Side-chain swaps in a minibinder designed against an AsnC family transcriptional regulator

The target was an AsnC family transcriptional regulator from Bacteroidales, or possibly one domain of it.

Target sequence: METLDKIDLQILRVLQENARLTTKELAARVSLSSTPVFERLKRLEANGYIKKYMAIVDAEKLHQGFIVFCKVKMTRLNRDIAQDFSRIVQGIPEVTECYNISGSYDYLLKIHAKDMKHYQAFILNVLGTIEHLSSLESVFVMDELKHTYGIHF

Starting binder sequence: DTFDEIAAFFVSLAESLIADKKPGTITLGETPTRKSVSISYPNPGDPSITLTYALSVNKANKKRAKKMKKLMKKLRKLRKKLAKN

The two are predicted to dock like this:
Amino acid sequence: METLDKIDLQILRVLQENARLTTKELAARVSLSSTPVFERLKRLEANGYIKKYMAIVDAEKLHQGFIVFCKVKMTRLNRDIAQDFSRIVQGIPEVTECYNISGSYDYLLKIHAKDMKHYQAFILNVLGTIEHLSSLESVFVMDELKHTYGIHF
Amino acid sequence: DTFDEIAAFFVSLAESLIADKKPGTITLGETPTRKSVSISYPNPGDPSITLTYALSVNKANKKRAKKMKKLMKKLRKLRKKLAKN
Repeated sequence: METLDKIDLQILRVLQENARLTTKELAARVSLSSTPVFERLKRLEANGYIKKYMAIVDAEKLHQGFIVFCKVKMTRLNRDIAQDFSRIVQGIPEVTECYNISGSYDYLLKIHAKDMKHYQAFILNVLGTIEHLSSLESVFVMDELKHTYGIHF
Repeated sequence: DTFDEIAAFFVSLAESLIADKKPGTITLGETPTRKSVSISYPNPGDPSITLTYALSVNKANKKRAKKMKKLMKKLRKLRKKLAKN
């Protein structure tokens, strides 16, 4: 499938743990000099194996640790309605994840809020105004037991 | 405590539905390994809204399970009042 070699994979693994390494430090980790590591890194970025660099912030310390998964049922769903829903949700900052799912609901949203009061206002004033909604079911997160940001490979 | 916040909101919502004479459904679910409460209120012209809290009963959450039982007892009484609307 892909032409990534073992060094490319190791670069990706190291960056998943610490993307603030200098090129020199990264090169030391993979036993290469800086020039070939820099060239590999640019290729990985250009080919989309590395999508973006982001800081992971602690939502609880920012008082945004109230997490809700909201299951959404539409009254009807066609291509235009699905495209409109996706576009609208992409503009809603409280929604950090949105998935089209199988089963009795159409979408699953992950929402960060300050507390229950702010979540309820968000449901009424933001989500509840979206056209073609049949129902919204909120499932509250009580504990975050595991949340990793990297993937295993 | 997140549970206390959610529990207070469930009670407040049920009381508001009763006071305003609005339709609503309180559903209580209990098995040996799971407790759940749900409040649904259909609203013509708006989406139906359902708030659900469910808990798997295990050693790690015995205190929450006791609090849930108290919540369910209170909601059972409010469900009777709501049905009289």

All structures described here were predicted, and every judgment of binding was computed from their interfaces rather than measured.

The first variant put tyrosine in place of the binder's Leu51, a residue of the third strand that lay against the target's Phe140. Predicted binding was much stronger, and this variant became the parent. Tyr51 kept Phe140 and also reached the target's Met116, Tyr119 and Ser138, although the binder's first helix lost contact with Met142. The broad ring probably filled space between the target's helix and strand that leucine had left open.

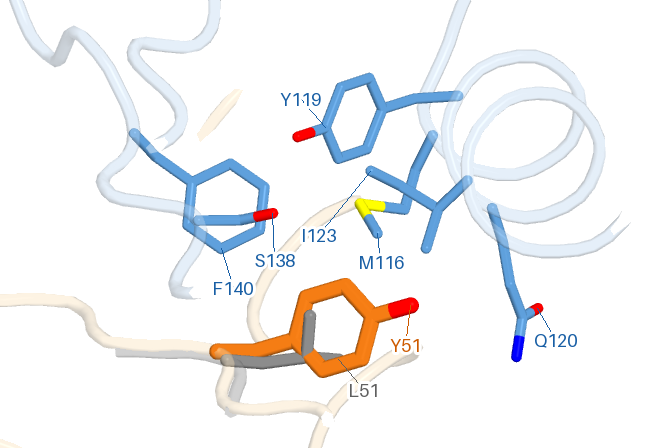
Tyrosine in place of Leu51, with the old side chain gray, the new one orange and target residues, including Met116, Tyr119, Ser138 and Phe140, blue. Only one of the repeated predictions is pictured each time, with dashes for its possible hydrogen bonds; the discussion ignores those that don't recur across predictions.

Arginine was then put in place of Asn43, a binder loop residue with no steady contact, and valine in place of Thr52, which hydrogen-bonded to the target's Glu137. Predicted binding improved, and both swaps were carried forward. Arg43 grazed the target's Leu124 and Gly128, while Val52 rested against Glu137 and kept the backbone hydrogen bond to Ser138. Valine's preference for strands may have helped, but the two contributions could not be separated.

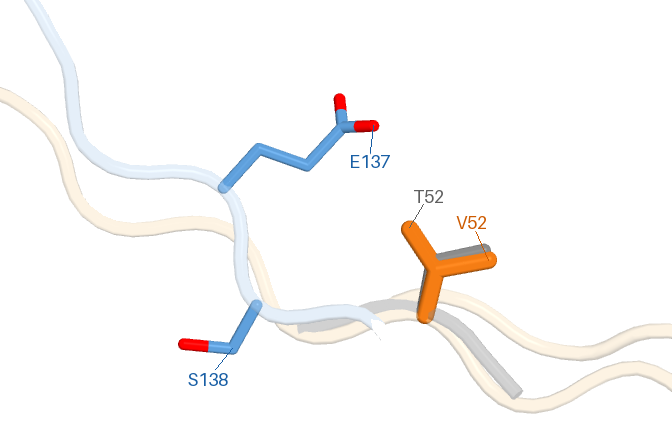
Valine in place of Thr52, with the target's Glu137 and Ser138.

One variant combined histidine in place of Glu5 with serine in place of Tyr51. Glu5, in the binder's first helix, touched the target's Asp115 and Met116 and hydrogen-bonded to the Met116 backbone; Tyr51 lay against Met116, Tyr119, Ser138 and Phe140. The variant scored below the parent. The binder shifted, leaving His5 without a steady partner and Ser51 just reaching the target's Leu136. Losing either the ring or the hydrogen bond could have been responsible.

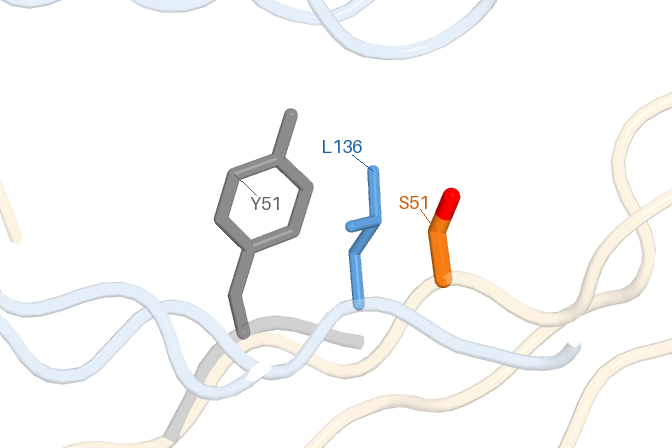
Serine in place of Tyr51 beside the target's Leu136, with the parent binder superimposed on the variant's pose.

Proline was tried in place of Thr2, which touched the target's Phe66 from the start of the binder's first helix. Predicted binding was essentially unchanged, and the parent was retained. Pro2 made the same contact, probably because a helix accommodates proline readily in its first turn.

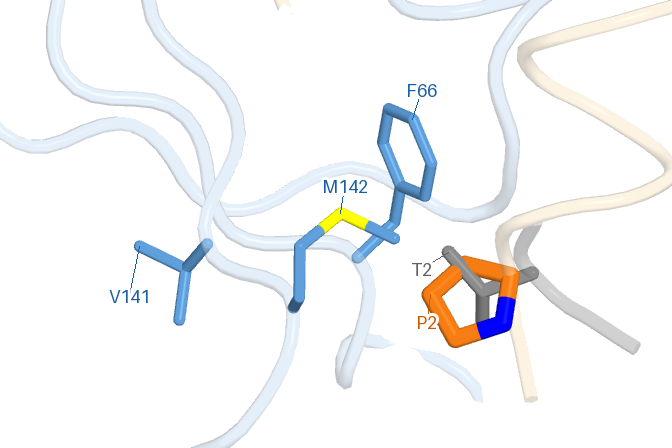
Proline in place of Thr2, with the target's Phe66, Val141 and Met142.

Serine in place of Arg43 was paired with alanine in place of Val52. The arginine had brushed the target's Leu124 and Gly128, and the valine had lain against Glu137. Computed binding went down. Ser43 found no steady partner, and Ala52 kept only its backbone bond to Ser138. Both shorter side chains gave up contact, and alanine is also a poorer strand former, so either swap may have contributed.

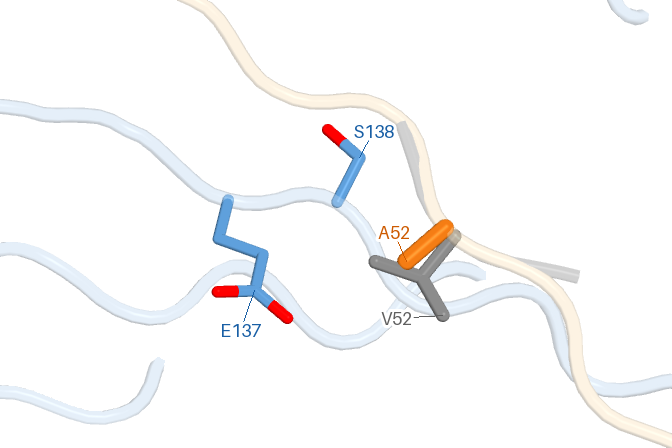
Alanine in place of Val52, with the target's Glu137 and Ser138.

Another variant carried arginine in place of Glu5, which sat by the target's Asp115 and Met116, and lysine in place of Arg43, at the edge of Leu124 and Gly128. Predicted binding was much weaker. Arg5 only skimmed Asp115 and lost the hydrogen bond to the Met116 backbone, while Lys43 lightly touched Leu124. Opposite charges might have seemed a better match, but arginine cannot accept a hydrogen bond as glutamate does. That loss was a plausible cause, though the lysine could not be excluded.

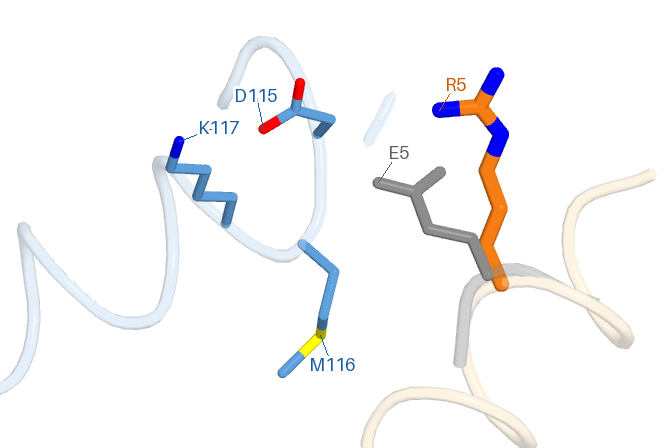
Arginine in place of Glu5, with the target's Asp115, Met116 and Lys117.

Leucine was next restored in place of Tyr51, whose ring met the target's Met116, Tyr119, Ser138 and Phe140. This variant scored far below the parent. The binder moved, Leu51 settled against the target's Ile123 and Leu136, and the binder's Ser48 lost its backbone bonds to Ser134 and Leu136. This single swap suggested that the ring helped hold the binder where its strand could pair fully with the target's.

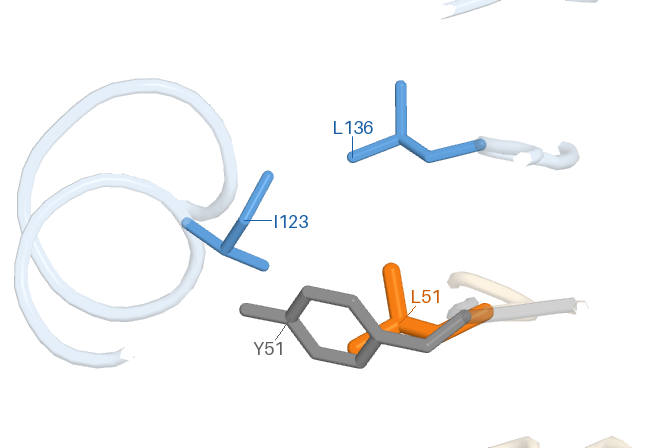
Leucine in place of Tyr51 beside the target's Ile123 and Leu136, with the parent binder superimposed on the variant's pose.

Alanine in place of Tyr51, the ring spanning the target's Met116 and Phe140, was tested with glutamine in place of Arg64, a residue of the binder's second helix that grazed Met142. Predicted binding was greatly reduced. The binder could not be placed with confidence, so no new contacts could be assigned. Given the leucine result, removal of the ring was the likelier cause.

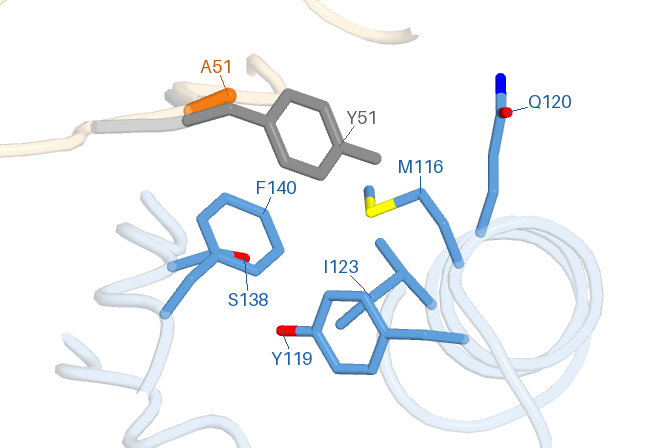
Alanine in place of Tyr51, with target residues including Met116, Tyr119, Ser138 and Phe140.

Glutamate was put in place of Asp46, a binder loop residue in slight contact with the target's Gly128, and phenylalanine in place of Ile49, a strand residue resting on Leu136. Predicted binding was weaker. Glu46 had no steady contact, whereas Phe49 reached the target's Ile123, Leu124 and Leu136. However, the binder's Glu5 lost its hold on Asp115 and Met116. The bulkier ring may have nudged the first helix away, although its effect was not isolated.

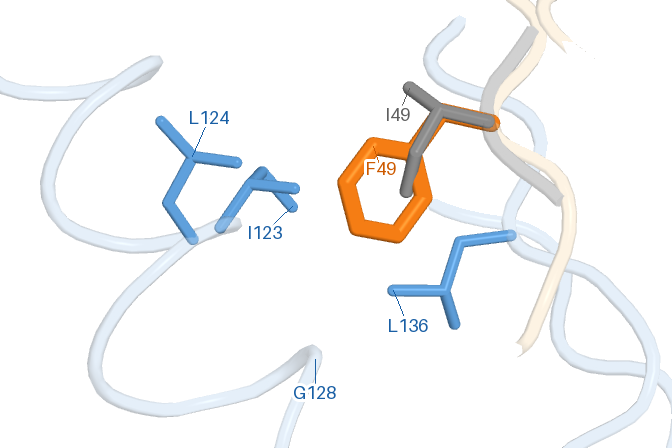
Phenylalanine in place of Ile49, with the target's Ile123, Leu124, Gly128 and Leu136.

Isoleucine in place of Glu5, the partner of the target's Met116 backbone, came together with leucine in place of Ser48, whose backbone paired with Ser134 and Leu136. Computed binding dropped sharply. Leu48 preserved the pairing and added contact with the target's Ser135, but Ile5 only brushed Met116. A hydrocarbon side chain cannot make the glutamate's hydrogen bond, which again pointed to position 5 without ruling out the leucine.

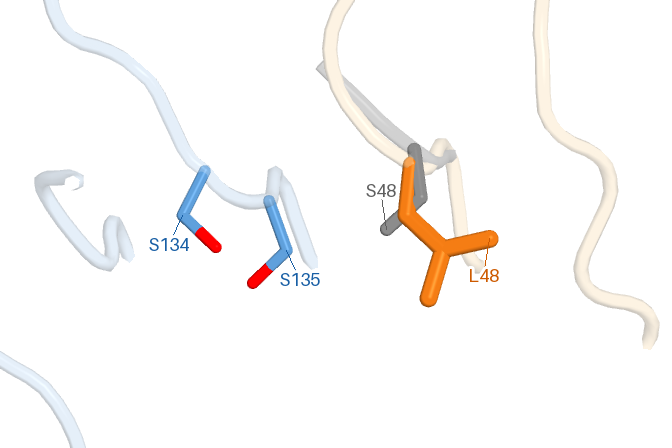
Leucine in place of Ser48, with the target's Ser134 and Ser135.

Lysine in place of Asp46, at the fringe of the target's Gly128, was combined with leucine in place of Tyr53, a strand residue lying on Met142. The variant scored above the parent and replaced it. Both new residues made the same contacts as the old ones, but the binder's Phe3 gained Met142, and its Pro47 gained Gly128 and Leu136. The smaller leucine may have let the binder sit closer, or the charge reversal may have settled the loop.

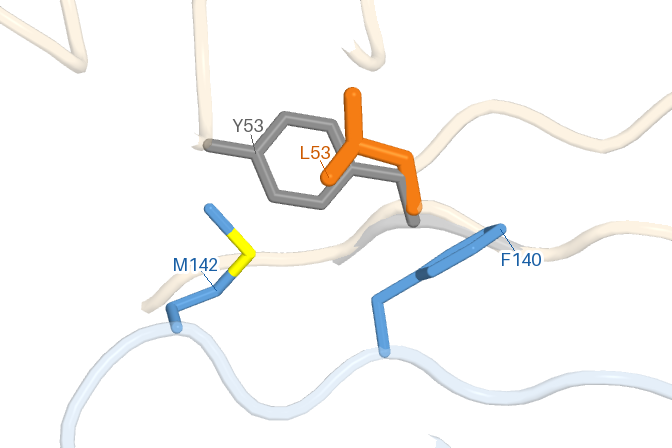
Leucine in place of Tyr53, with the target's Phe140 and Met142.

Leucine was tried in place of Ile6, which faced the target's Phe66, Phe140 and Met142 from the binder's first helix. Predicted binding stayed about the same, and the swap was not kept. Leu6 retained these partners and added Met116. The hydrophobic patch apparently accepted either shape.

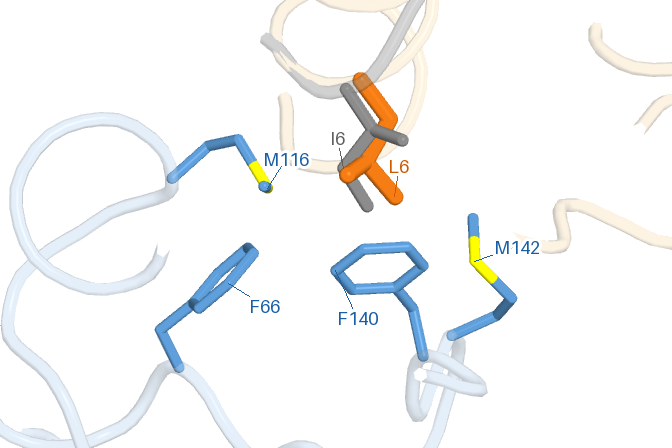
Leucine in place of Ile6, with the target's Phe66, Met116, Phe140 and Met142.

Tyrosine went in place of Ala54, a binder strand residue that scarcely reached the target's Met142. The variant scored level with the parent and was set aside. Tyr54 made no more contact than alanine had, suggesting that its ring lay outside the interface.

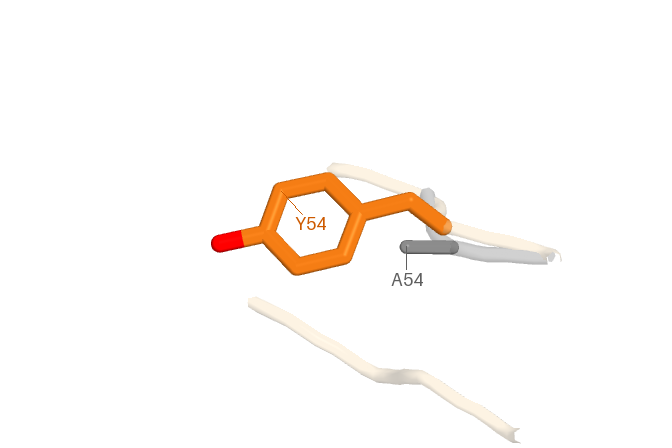
Tyrosine in place of Ala54, with no target residue near enough to be drawn.

Leucine in place of Pro47 was paired with valine in place of Arg64. The proline, in a binder loop, lay against the target's Gly128 and Leu133 through Leu136; the arginine formed a salt bridge with Asp143 and a hydrogen bond to the Met142 backbone. Computed binding hardly moved, and the parent stood. Leu47 covered the same surface, while Val64 had no steady partner. Unless the swaps offset each other, the salt bridge contributed little.

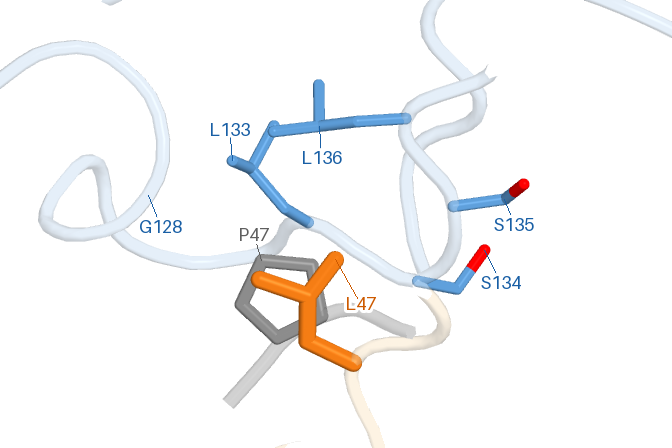
Leucine in place of Pro47, with the target's Gly128, Leu133, Ser134, Ser135 and Leu136.

Arginine was put in place of Lys46, which lightly touched the target's Gly128. Predicted binding was unchanged, so lysine remained. Arg46 made the same glancing contact, and the two positive side chains seemed interchangeable at this peripheral site.

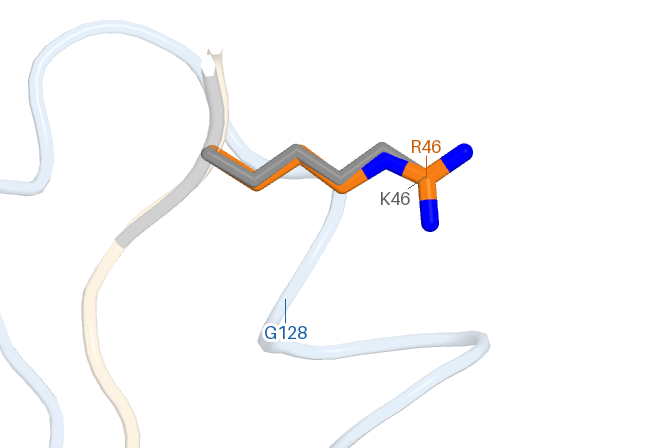
Arginine in place of Lys46, with the target's Gly128.

Serine was tested in place of Thr50, which rested on the target's Glu137 and paired through its backbone with Leu136 and Ser138. The variant scored about the same as the parent and was not adopted. Ser50 kept all these interactions, suggesting that the backbone mattered more here than threonine's methyl group.

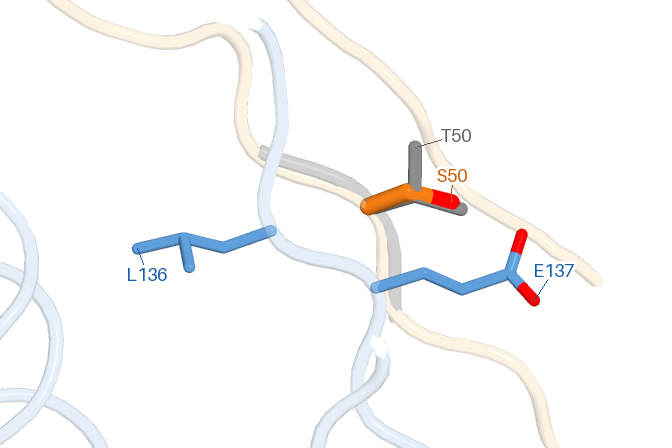
Serine in place of Thr50, with the target's Leu136 and Glu137.

Serine was also tried in place of Leu53, which lay on the target's Met142. Predicted binding was reduced. Ser53 only just reached the methionine, and the binder's Pro47 lost contact with Ser134 and Leu136. A small polar side chain probably could not cover Met142 as leucine and tyrosine had.

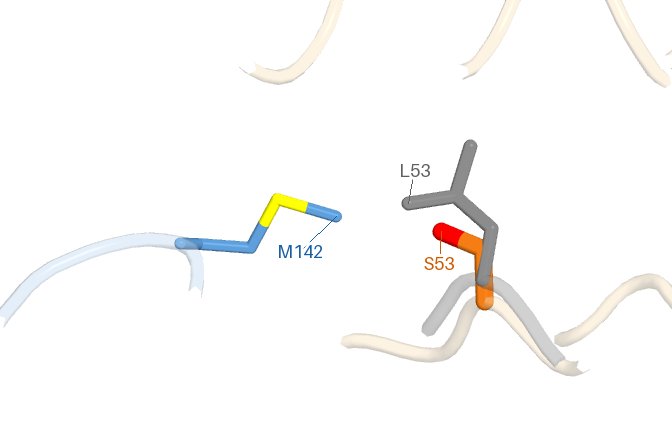
Serine in place of Leu53, with the target's Met142.

Lysine in place of Ile49, which sat against the target's Ile123 and Leu136, was combined with isoleucine in place of Val52, beside Glu137. Computed binding went down steeply. Ile52 kept the valine's contacts, but Lys49 retained only Ile123, and the binder's Glu5 drew away from Asp115 and Met116. Placing a charge against hydrophobic residues was the more probable cause, since the other swap was conservative.

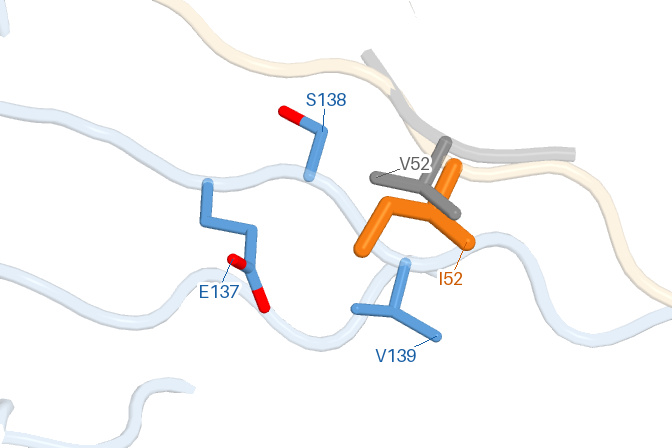
Isoleucine in place of Val52, with the target's Glu137, Ser138 and Val139.

Leucine in place of Ile6, against the target's Phe66, Phe140 and Met142, was tested again with histidine in place of Tyr51, against Met116, Tyr119, Ser138 and Phe140. Predicted binding was comparable to the parent's, and neither swap was kept. Leu6 again added Met116. His51 lost Met116 and Tyr119 but stayed on Phe140 and hydrogen-bonded to the target's Gln120 and Ser138, while the binder's Tyr41 also bonded to Gln120. Since Leu6 alone had been neutral, the smaller ring seemed to make up for lost packing with polar contacts.

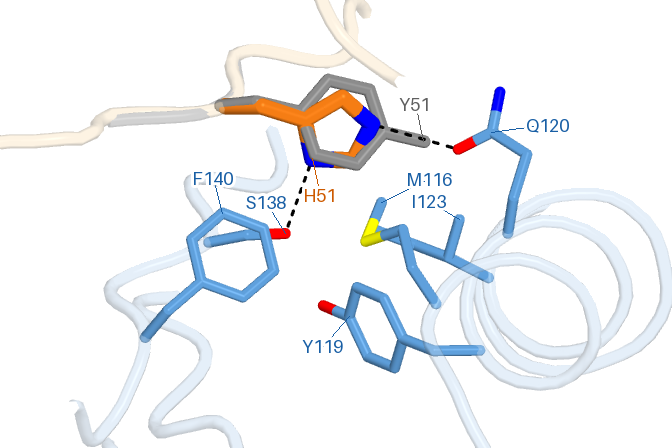
Histidine in place of Tyr51, with target residues including Gln120, Ser138 and Phe140.

The best design overall was therefore the parent carrying Arg43, Lys46, Tyr51, Val52 and Leu53. Its interface was modelled with confidence, and its predicted binding was much stronger than that of the starting design.

Final binder sequence: DTFDEIAAFFVSLAESLIADKKPGTITLGETPTRKSVSISYPRPGKPSITYVLALSVNKANKKRAKKMKKLMKKLRKLRKKLAKN

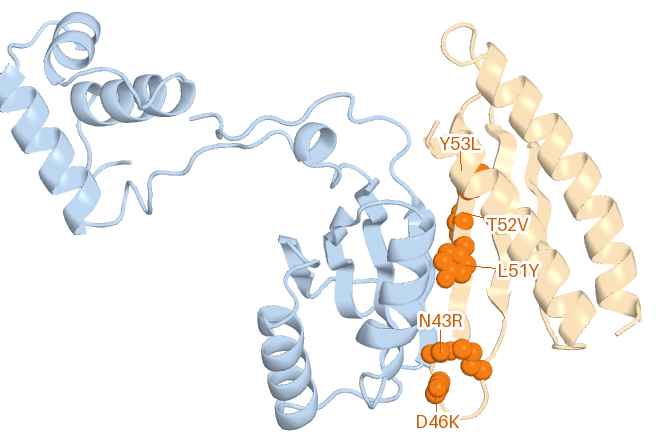
The final complex, with the target pale blue, the binder pale orange and the side chains that differ from the start shown as orange spheres.

The predictions favored a binder that paired its strand, through residues 48, 50 and 52, with the backbone of the target's Ser134, Leu136 and Ser138. The clearest side-chain preference was for an aromatic ring at binder position 51, facing the target's Phe140. Tyrosine served, as did histidine alongside Leu6, whereas variants with leucine, serine or alanine lost ground. On either side, the predictions favored medium-sized hydrophobic residues: isoleucine at 49 against the target's Ile123 and Leu136, and leucine at 53 against Met142. The binder's first helix covered the target's Phe66, Met116, Phe140 and Met142, with isoleucine or leucine equally acceptable at position 6.

Glutamate at binder position 5, arginine at 43 and valine at 52 also appeared preferable, although each was only ever changed alongside another residue. Positions 2, 47, 50, 54 and 64 tolerated the swaps that left predicted binding level, and 46 accepted either lysine or arginine. The predictions argued against removing the ring at 51 or putting serine at 53 and, less certainly, against bulk or charge at 49 or giving up Glu5's hydrogen bond to the target's Met116 backbone.